# Side-chain replacements in a minibinder against peptidyl-prolyl cis-trans isomerase

The target was a peptidyl-prolyl cis-trans isomerase.

Target sequence: MAKKGYIQMENGEKIEFDLFPAEAPNTVANFEKLANEGFYNGVTFHRVIPGFVSQGGDPTGTGAGGPGYSIDCETEGNPHKHEEGSLSMAHAGKNTGGSQFFIVHEPQPHLNGVHTVFGKVTSNVAAAKAMKNGDKMEKVEVFEA

Starting binder sequence: DEENMSPEVRKLLKLIMRIPELPDSVKREAKRLVKRMMKQGASDEEIFKELSKLFIKNFWPNS

Here is the predicted structure of the unmutated complex.
Amino acid sequence: MAKKGYIQMENGEKIEFDLFPAEAPNTVANFEKLANEGFYNGVTFHRVIPGFVSQGGDPTGTGAGGPGYSIDCETEGNPHKHEEGSLSMAHAGKNTGGSQFFIVHEPQPHLNGVHTVFGKVTSNVAAAKAMKNGDKMEKVEVFEA
Amino acid sequence: DEENMSPEVRKLLKLIMRIPELPDSVKREAKRLVKRMMKQGASDEEIFKELSKLFIKNFWPNS
């Protein structure tokens, strides 16, 4: 099934994306569940490195938080690469991802096969690249197209 | 010997050097790793893989 969505930022910017449920079914399901339950409402992009990634999705804003559980990486058989606008799961080692994710600013081939690419920005990637540490998501919604 | 470094290794090394939250010890180890492997005749692919492991080990667990 085709899955789409958006991140509404508190600063007014809206970033739209497609998700990849065929290649990363558990990751997409987890992201959709968290988003539509309001888990990301008021949550920051706490770690932004220009030319690399915007990382967020930790409700504590420290980098150590998550949803209280972990999901497995879905990198095997996943052909999607870390390119401009890719959505990918952050983790502290294989199979330790939870809620934290990042948006890729420019191609990062050293992450391919290590982090699960589960989506891609389709509109307003410039806003994702222009983020500052602490910028807040107002709402994230995922829906079937 | 940067002139013999692949574009991918050079780009990743430059990224490592410009991330302020990575400790100087990690940045020094990255440069030493690349220099040592080049001197030992390692392929560009081998160097890229090892540099990638160093980066991932040090960037993500401290997020």
């Amino acid at each position: 099934m085709a899955k789409k969505g958006y991140i509404q930022m508190e600063n007014g910017e809206k970033i739209e994306f497609d998700l990849f449920p065929a290649e990363a079914p558990n990751t997409v399901a987890n992201f959709e569940k968290l988003a539509n339950e309001g888990f990301y409402n008021g949550v920051t992009f706490h770690r932004v490195i220009p030319g690399f990634v915007s990382q967020g999705g930790d409700p504590t804003g420290t980098g150590a938080g998550g949803p209280g559980y972990s999901i497995d990486c879905e990198t095997e058989g996943n052909p999607h690469k870390h390119e401009e606008g890719s959505l990918s799961m952050a983790h502290a080692g294989k199979n330790t991802g939870g809620s934290q994710f990042f948006i890729v600013h420019e191609p990062q081939p050293h992450l391919n096969g290590v982090h699960t690419v589960f989506g891609k920005v389709t509109s307003n990637v410039a806003a994702a690249k222009a983020m500052k540490n602490g910028d807040k998501m107002e709402k994230v919604e995922v829906f079937e197209a | 010997d940067e002139e013999n470094m692949s574009p991918e290794v050079r780009k990743l090394l430059k990224l490592i050097m410009r991330i302020p939250e990575l400790p100087d010890s990690v940045k020094r180890e990255a440069k030493r790793l690349v220099k040592r492997m080049m001197k030992q005749g390692a392929s560009d692919e081998e160097i890229f893989k090892e540099l990638s492991k160093l980066f991932i080990k040090n960037f993500w667990p401290n997020s």

All structures and outcomes here were predicted by computation, and none was confirmed by experiment.

## Trial 1: Phe55Ile and Ile56Leu

Two neighbours in the binder's third helix were replaced together. Phe55 had rested against target Phe52 and His110, and Ile56 against target Val114.

The result was a large predicted loss, and the starting design remained the template, the best design so far. The variant could not be placed reliably on the target. Losing the aromatic ring at position 55 may have loosened the packing, but the two effects could not be separated.

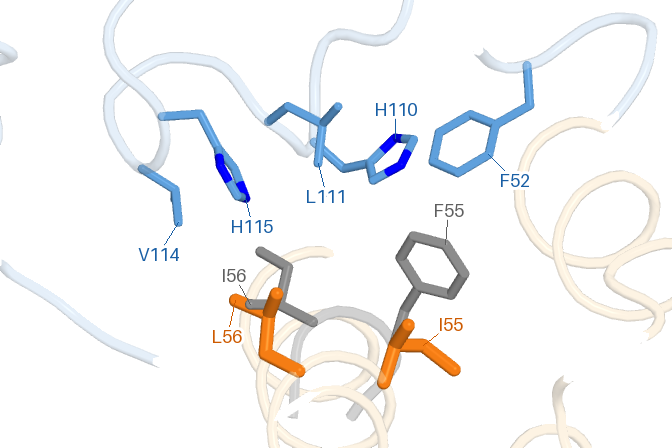
Phe55Ile and Ile56Leu laid onto the earlier pose, with old side chains gray, new ones orange, and target Phe52, His110, Leu111, Val114 and His115 blue. These views use one predicted model apiece and draw its polar contacts as dashes; the text counts only contacts that most of the models share.

## Trial 2: Leu12Thr and Arg18Asp

In the binder's first helix, Leu12 had leaned on target His110, while Arg18 had hydrogen-bonded to the backbone of target Pro50.

This pair underperformed badly in silico and gave no dependable binding geometry. Threonine offers less nonpolar surface than leucine, and aspartate lacks arginine's reach and hydrogen-bond donors, so either could have been responsible.

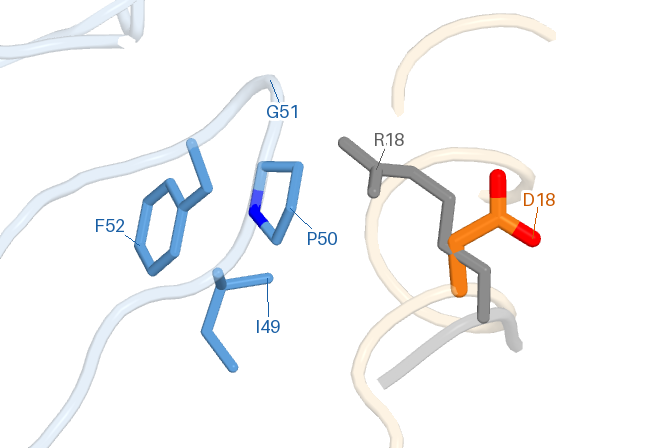
Arg18Asp laid onto the earlier pose, beside target Ile49, Pro50, Gly51 and Phe52.

## Trial 3: Leu12Phe and Glu21Lys

Binder Leu12, which lay against target His110, was enlarged. Binder Glu21, a loop residue salt-bridged to target Arg47, had its charge reversed.

A large predicted loss followed, with the binder's position left uncertain. Lysine may have been repelled by Arg47, or the rigid phenylalanine ring may have crowded His110.

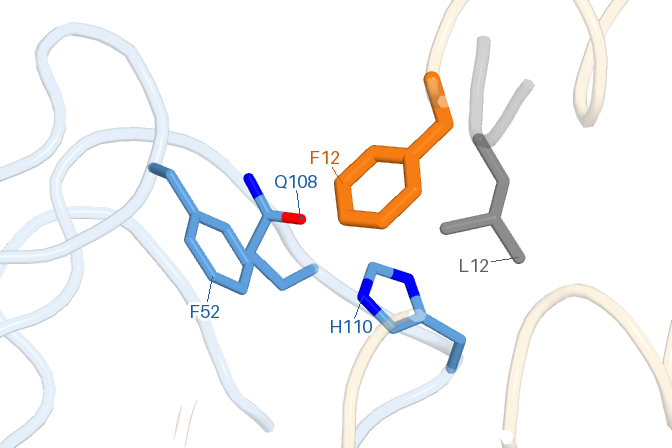
Leu12Phe with target Phe52, Gln108 and His110.

## Trial 4: Trp60Phe

Trp60, at the end of the binder's third helix, had nestled among target Phe52, Phe102, Leu111 and His115. Its replacement was smaller but still aromatic.

The variant outperformed the starting design in silico and became the template. Phe60 retained the contacts with Phe102 and His115. Elsewhere, binder Ser52 came against target His110, and binder Glu21 lost its salt bridge to target Arg47. The smaller ring perhaps fitted this largely nonpolar pocket more easily and let the helix settle differently.

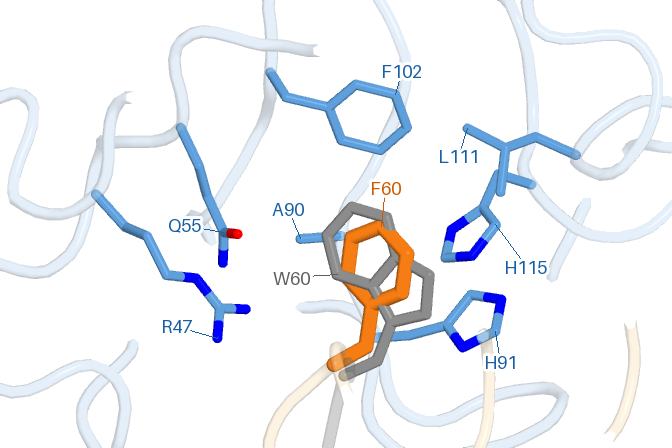
Trp60Phe among target Arg47, Gln55, Ala90, His91, Phe102, Leu111 and His115.

## Trial 5: Glu21Leu

In the new template, binder Glu21 only grazed target Arg47 and Ile49. Leucine removed the charge from this loop position.

The predicted loss was large, and no trustworthy pose emerged. Glutamate may have attracted Arg47 even without a close salt bridge, since charges act over a distance. That reading also fitted trial 3, where lysine occupied this position.

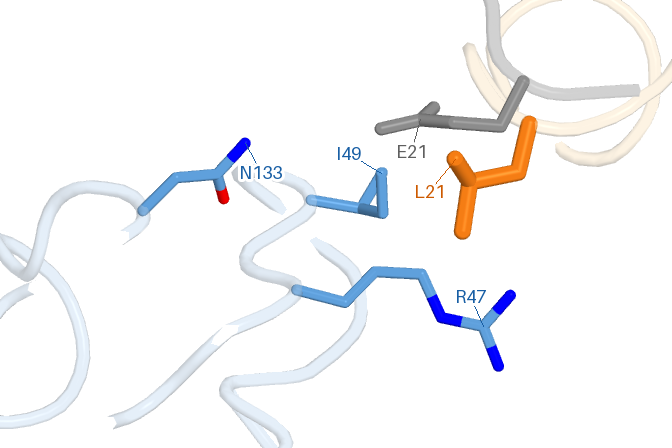
Glu21Leu laid onto the earlier pose, near target Arg47, Ile49 and Asn133.

## Trial 6: Pro61Gly

Binder Pro61 sat in the loop just beyond the third helix, where it brushed target Ala92.

Glycine brought a predicted gain and joined Phe60 in the template. It touched Ala92 just as lightly, so the contacts did not explain the result. Proline restricts the backbone whereas glycine frees it, which may have eased the fit of the preceding aromatic residues.

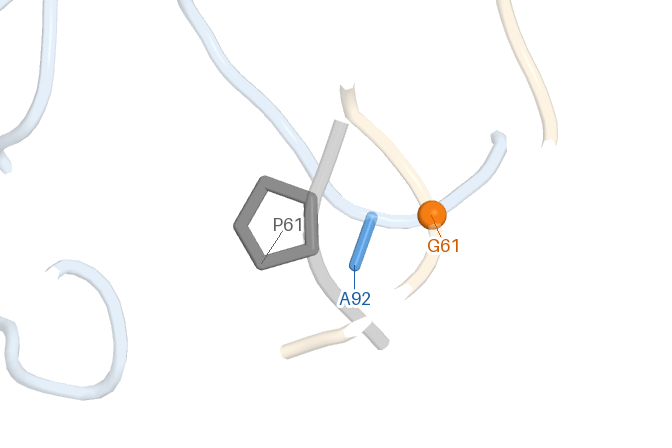
Pro61Gly beside target Ala92, with the old binder laid onto the new pose.

## Trial 7: Pro23Ala and Ala42Lys

Both replacements fell in binder loops, where neither Pro23 nor Ala42 had a lasting contact with the target.

The variant ran about level with the template in silico and was not kept. Neither new residue engaged the target, which probably explained the indifference.

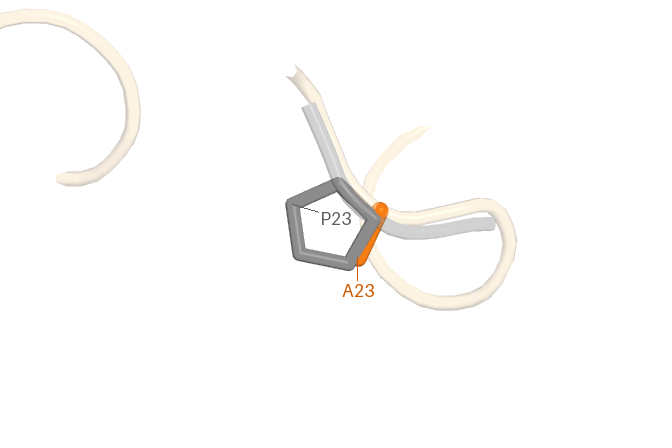
Pro23Ala, with no target residue close enough to be drawn.

## Trial 8: Pro23Ala

Binder Pro23, in its loop clear of the target, was next replaced alone.

The prediction was essentially unchanged, and proline stayed. Ala23 found no partner, while binder Phe60 lost a contact it had by then acquired with target Ala90. Read alongside trial 7, this suggested that both loop replacements were close to neutral, with neither masking the other.

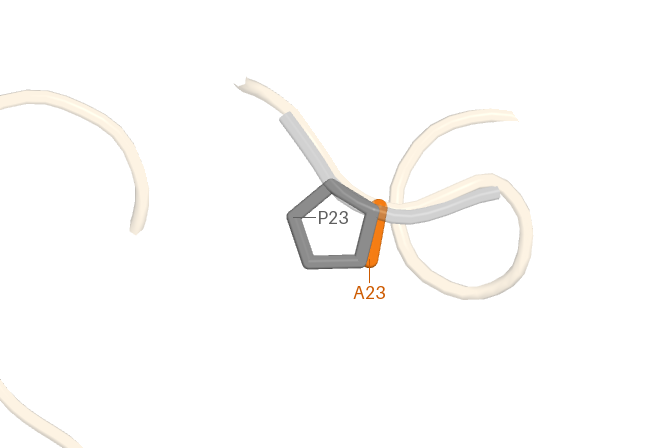
Pro23Ala alone, with no target residue within drawing range.

## Trial 9: Ser6Ala

Ser6 lay in the loop before the binder's first helix and had no regular partner on the target.

Alanine gave neither a predicted gain nor a loss, so the template stood. It too stayed off the interface, suggesting that the serine hydroxyl mattered little to the complex.

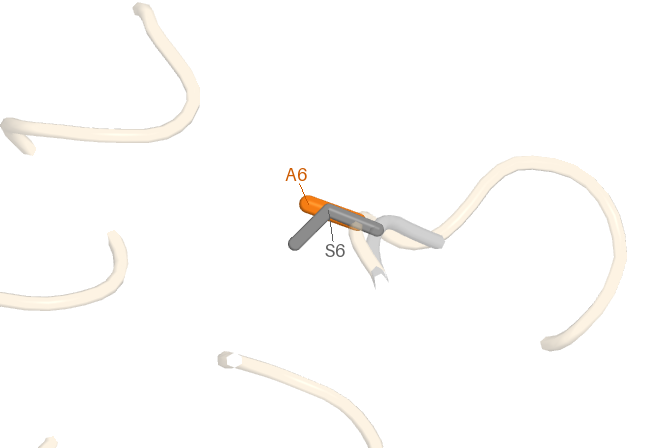
Ser6Ala, with no target residue near enough to show.

## Trial 10: Phe55Tyr

This replacement added a hydroxyl to binder Phe55, the third-helix ring lying against target Phe52 and His110.

Once modelled, the change was expected to hurt severely, and the binder had no convincing placement. The hydroxyl may have lacked room, or been buried without a hydrogen-bond partner. Being aromatic was apparently not enough at this position.

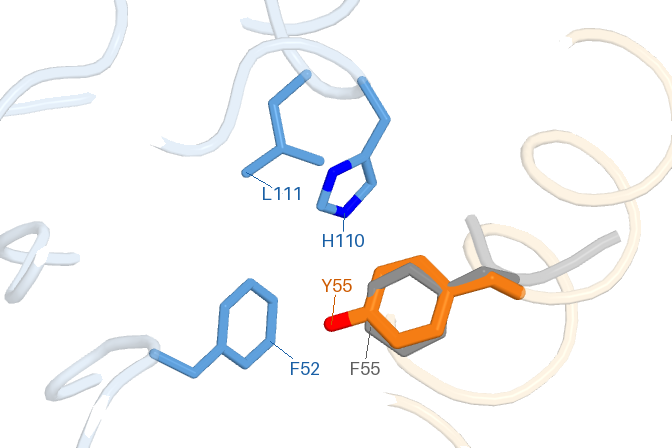
Phe55Tyr with target Phe52, His110 and Leu111.

## Trial 11: Arg18Gly and Phe48Gln

Binder Arg18 had reached from the first helix to hydrogen-bond with the backbone of target Pro50. Binder Phe48, in the third helix, had covered target Pro109 and His110.

The variant underperformed the template in silico. Neither new residue held on to the target, and binder Phe60 slipped away from target Ala90. The missing hydrogen bond, the lost aromatic packing or glycine's tendency to destabilize helices could each have contributed.

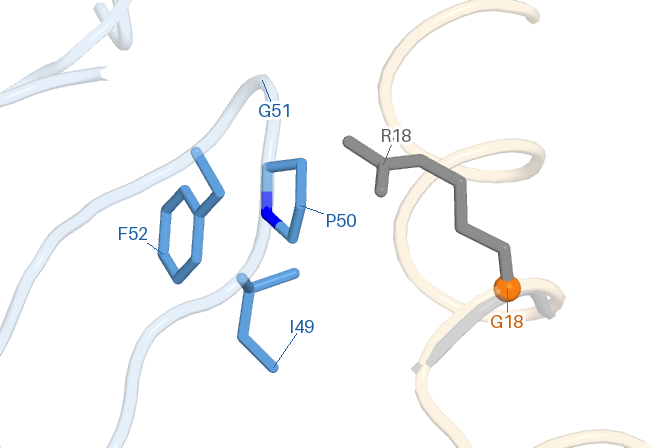
Arg18Gly near target Ile49, Pro50, Gly51 and Phe52.

## Trial 12: Lys14Arg

Lys14, in the binder's first helix, had made no consistent contact with the target. Arginine preserved its positive charge.

The two designs performed about equally in silico, and lysine was retained. Arg14 also remained unengaged, so the target probably had little to distinguish.

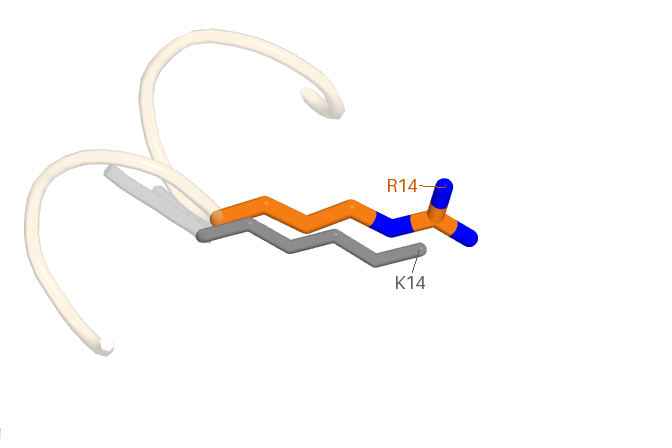
Lys14Arg, with no target residue close enough to appear.

## Trial 13: Phe55Leu and Gly61Lys

Phe55 in the binder's third helix had spanned target Phe52 and His110, while Gly61 in the following loop had skimmed target Ala92.

Together the replacements produced a predicted loss. Leu55 reached His110 but no longer Phe52, and Lys61 still only skimmed Ala92. Binder Ile19 and Phe59 picked up target Phe52 and Val53, respectively, whereas binder Phe48 lost target Pro109 and binder Phe60 lost target Ala90. The interface seemed to shift around the smaller leucine, although giving up the flexible glycine could also have been costly.

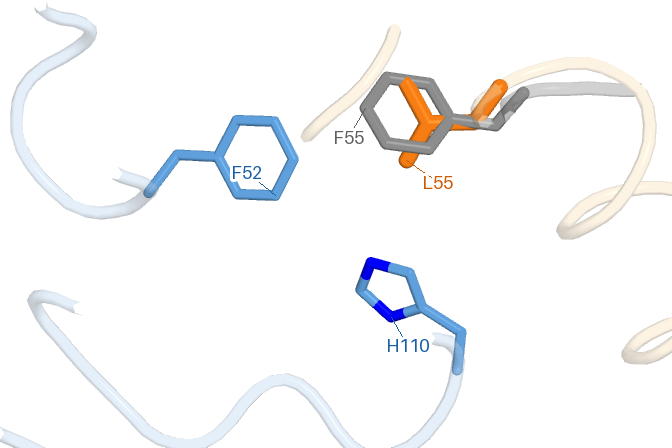
Phe55Leu with target Phe52 and His110.

## Trial 14: Lys14Arg and Pro20Glu

The replacement at binder Lys14 returned, paired with one at Pro20 in the loop after the first helix. Neither old residue had steadily touched the target.

The pair outperformed the template in silico, and both were carried forward. Neither new residue formed a stable contact, leaving the gain without a direct explanation. Because Lys14Arg alone had been neutral, Pro20Glu was the likelier cause, by itself or in combination. It may have relaxed the loop bearing binder Ile19 and Glu21, or added useful negative charge in the region of target Arg47.

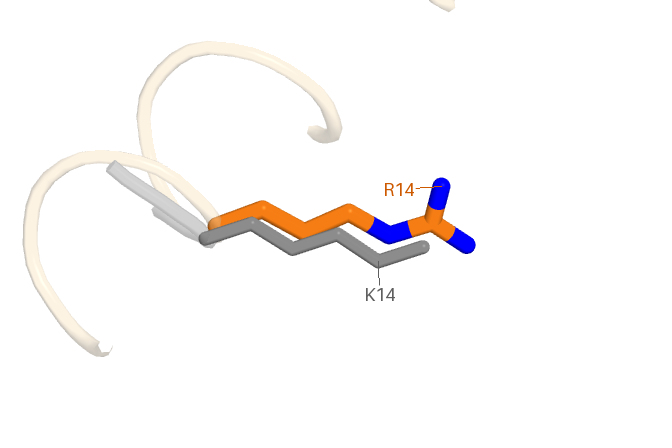
Lys14Arg in the paired variant, with no target residue near enough to draw.

## Trial 15: Phe59Leu

Binder Phe59, in the third helix, had lain across target Arg47, Ile49 and Phe52, and its backbone had hydrogen-bonded to Arg47.

Leucine caused a large predicted loss. It kept the backbone hydrogen bond and the packing with Arg47 and Phe52, but no longer met Ile49. The broad, flat ring was probably needed to cover the whole patch.

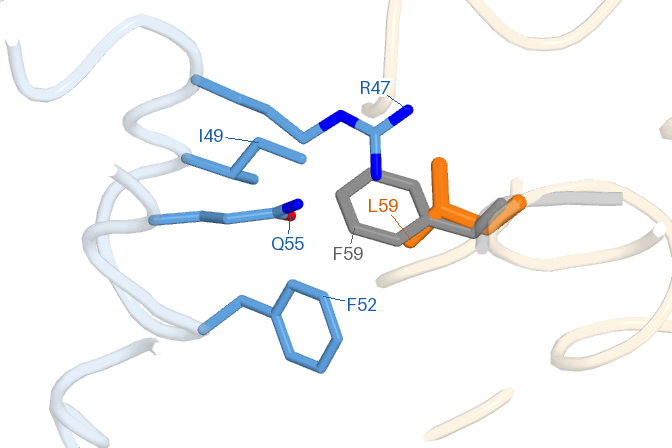
Phe59Leu with target Arg47, Ile49, Phe52 and Gln55.

## Trial 16: Phe59His

The same binder residue, seated against target Arg47, Ile49 and Phe52, received a smaller and more polar ring.

This variant underperformed the template by a wide margin in silico. His59 hydrogen-bonded to Arg47 and touched Phe52, but the packing against Arg47 and Ile49 was gone, and binder Ile56 lost a contact with target Leu111. Taken with the leucine result, this suggested that the site favored a side chain both large and nonpolar.

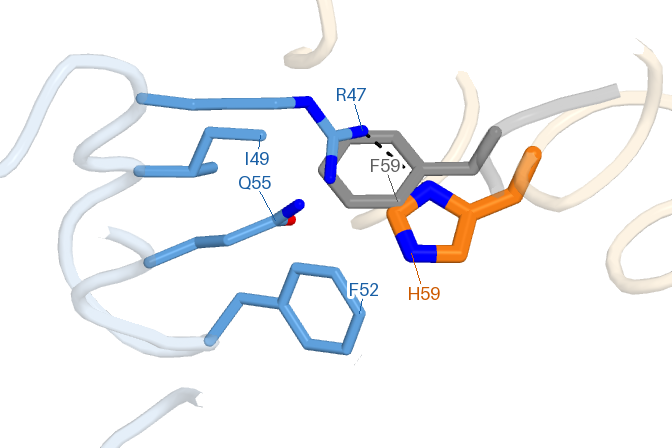
Phe59His with target Arg47, Ile49, Phe52 and Gln55.

## The resulting design

The best design came from trial 14 and carried Lys14Arg, Pro20Glu, Trp60Phe and Pro61Gly. It far outperformed the starting design in silico. In its confidently predicted interface, binder Glu21 again formed the salt bridge with target Arg47, and binder Phe60 reached target Phe52.

Final sequence: DEENMSPEVRKLLRLIMRIEELPDSVKREAKRLVKRMMKQGASDEEIFKELSKLFIKNFFGNS

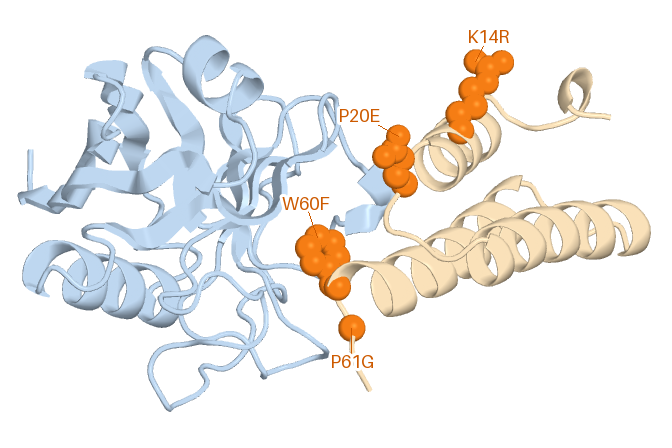
The whole final complex, with the target pale blue, the binder pale orange and side chains that differ from the start as orange spheres.

## What the target wanted from a binder

The predictions favored closely fitted, nonpolar rings on the binder's third helix: Phe55 against target Phe52 and His110, Phe59 across target Arg47, Ile49 and Phe52, and Phe60 against target Phe52, Phe102 and His115. Phenylalanine did better than tyrosine at 55, leucine or histidine at 59, and tryptophan at 60. An acidic side chain was favored at binder position 21, opposite target Arg47.

Around this core, binder Leu12 and Phe48 gathered at target His110, along with the small binder residue Ser52. Binder Leu15 met target Phe52, binder Ile19 met target Ile49, binder Ile56 met target Leu111 and Val114, and binder Arg18 bonded to the backbone of target Pro50. None was replaced alone, so their individual importance remained uncertain.

The predictions also favored glycine over proline at binder position 61, and probably glutamate over proline at 20, while the replacements at 6, 14, 23 and 42 appeared neutral. They argued against shrinking the rings at 55 and 59, making those rings more polar, or removing the negative charge at 21.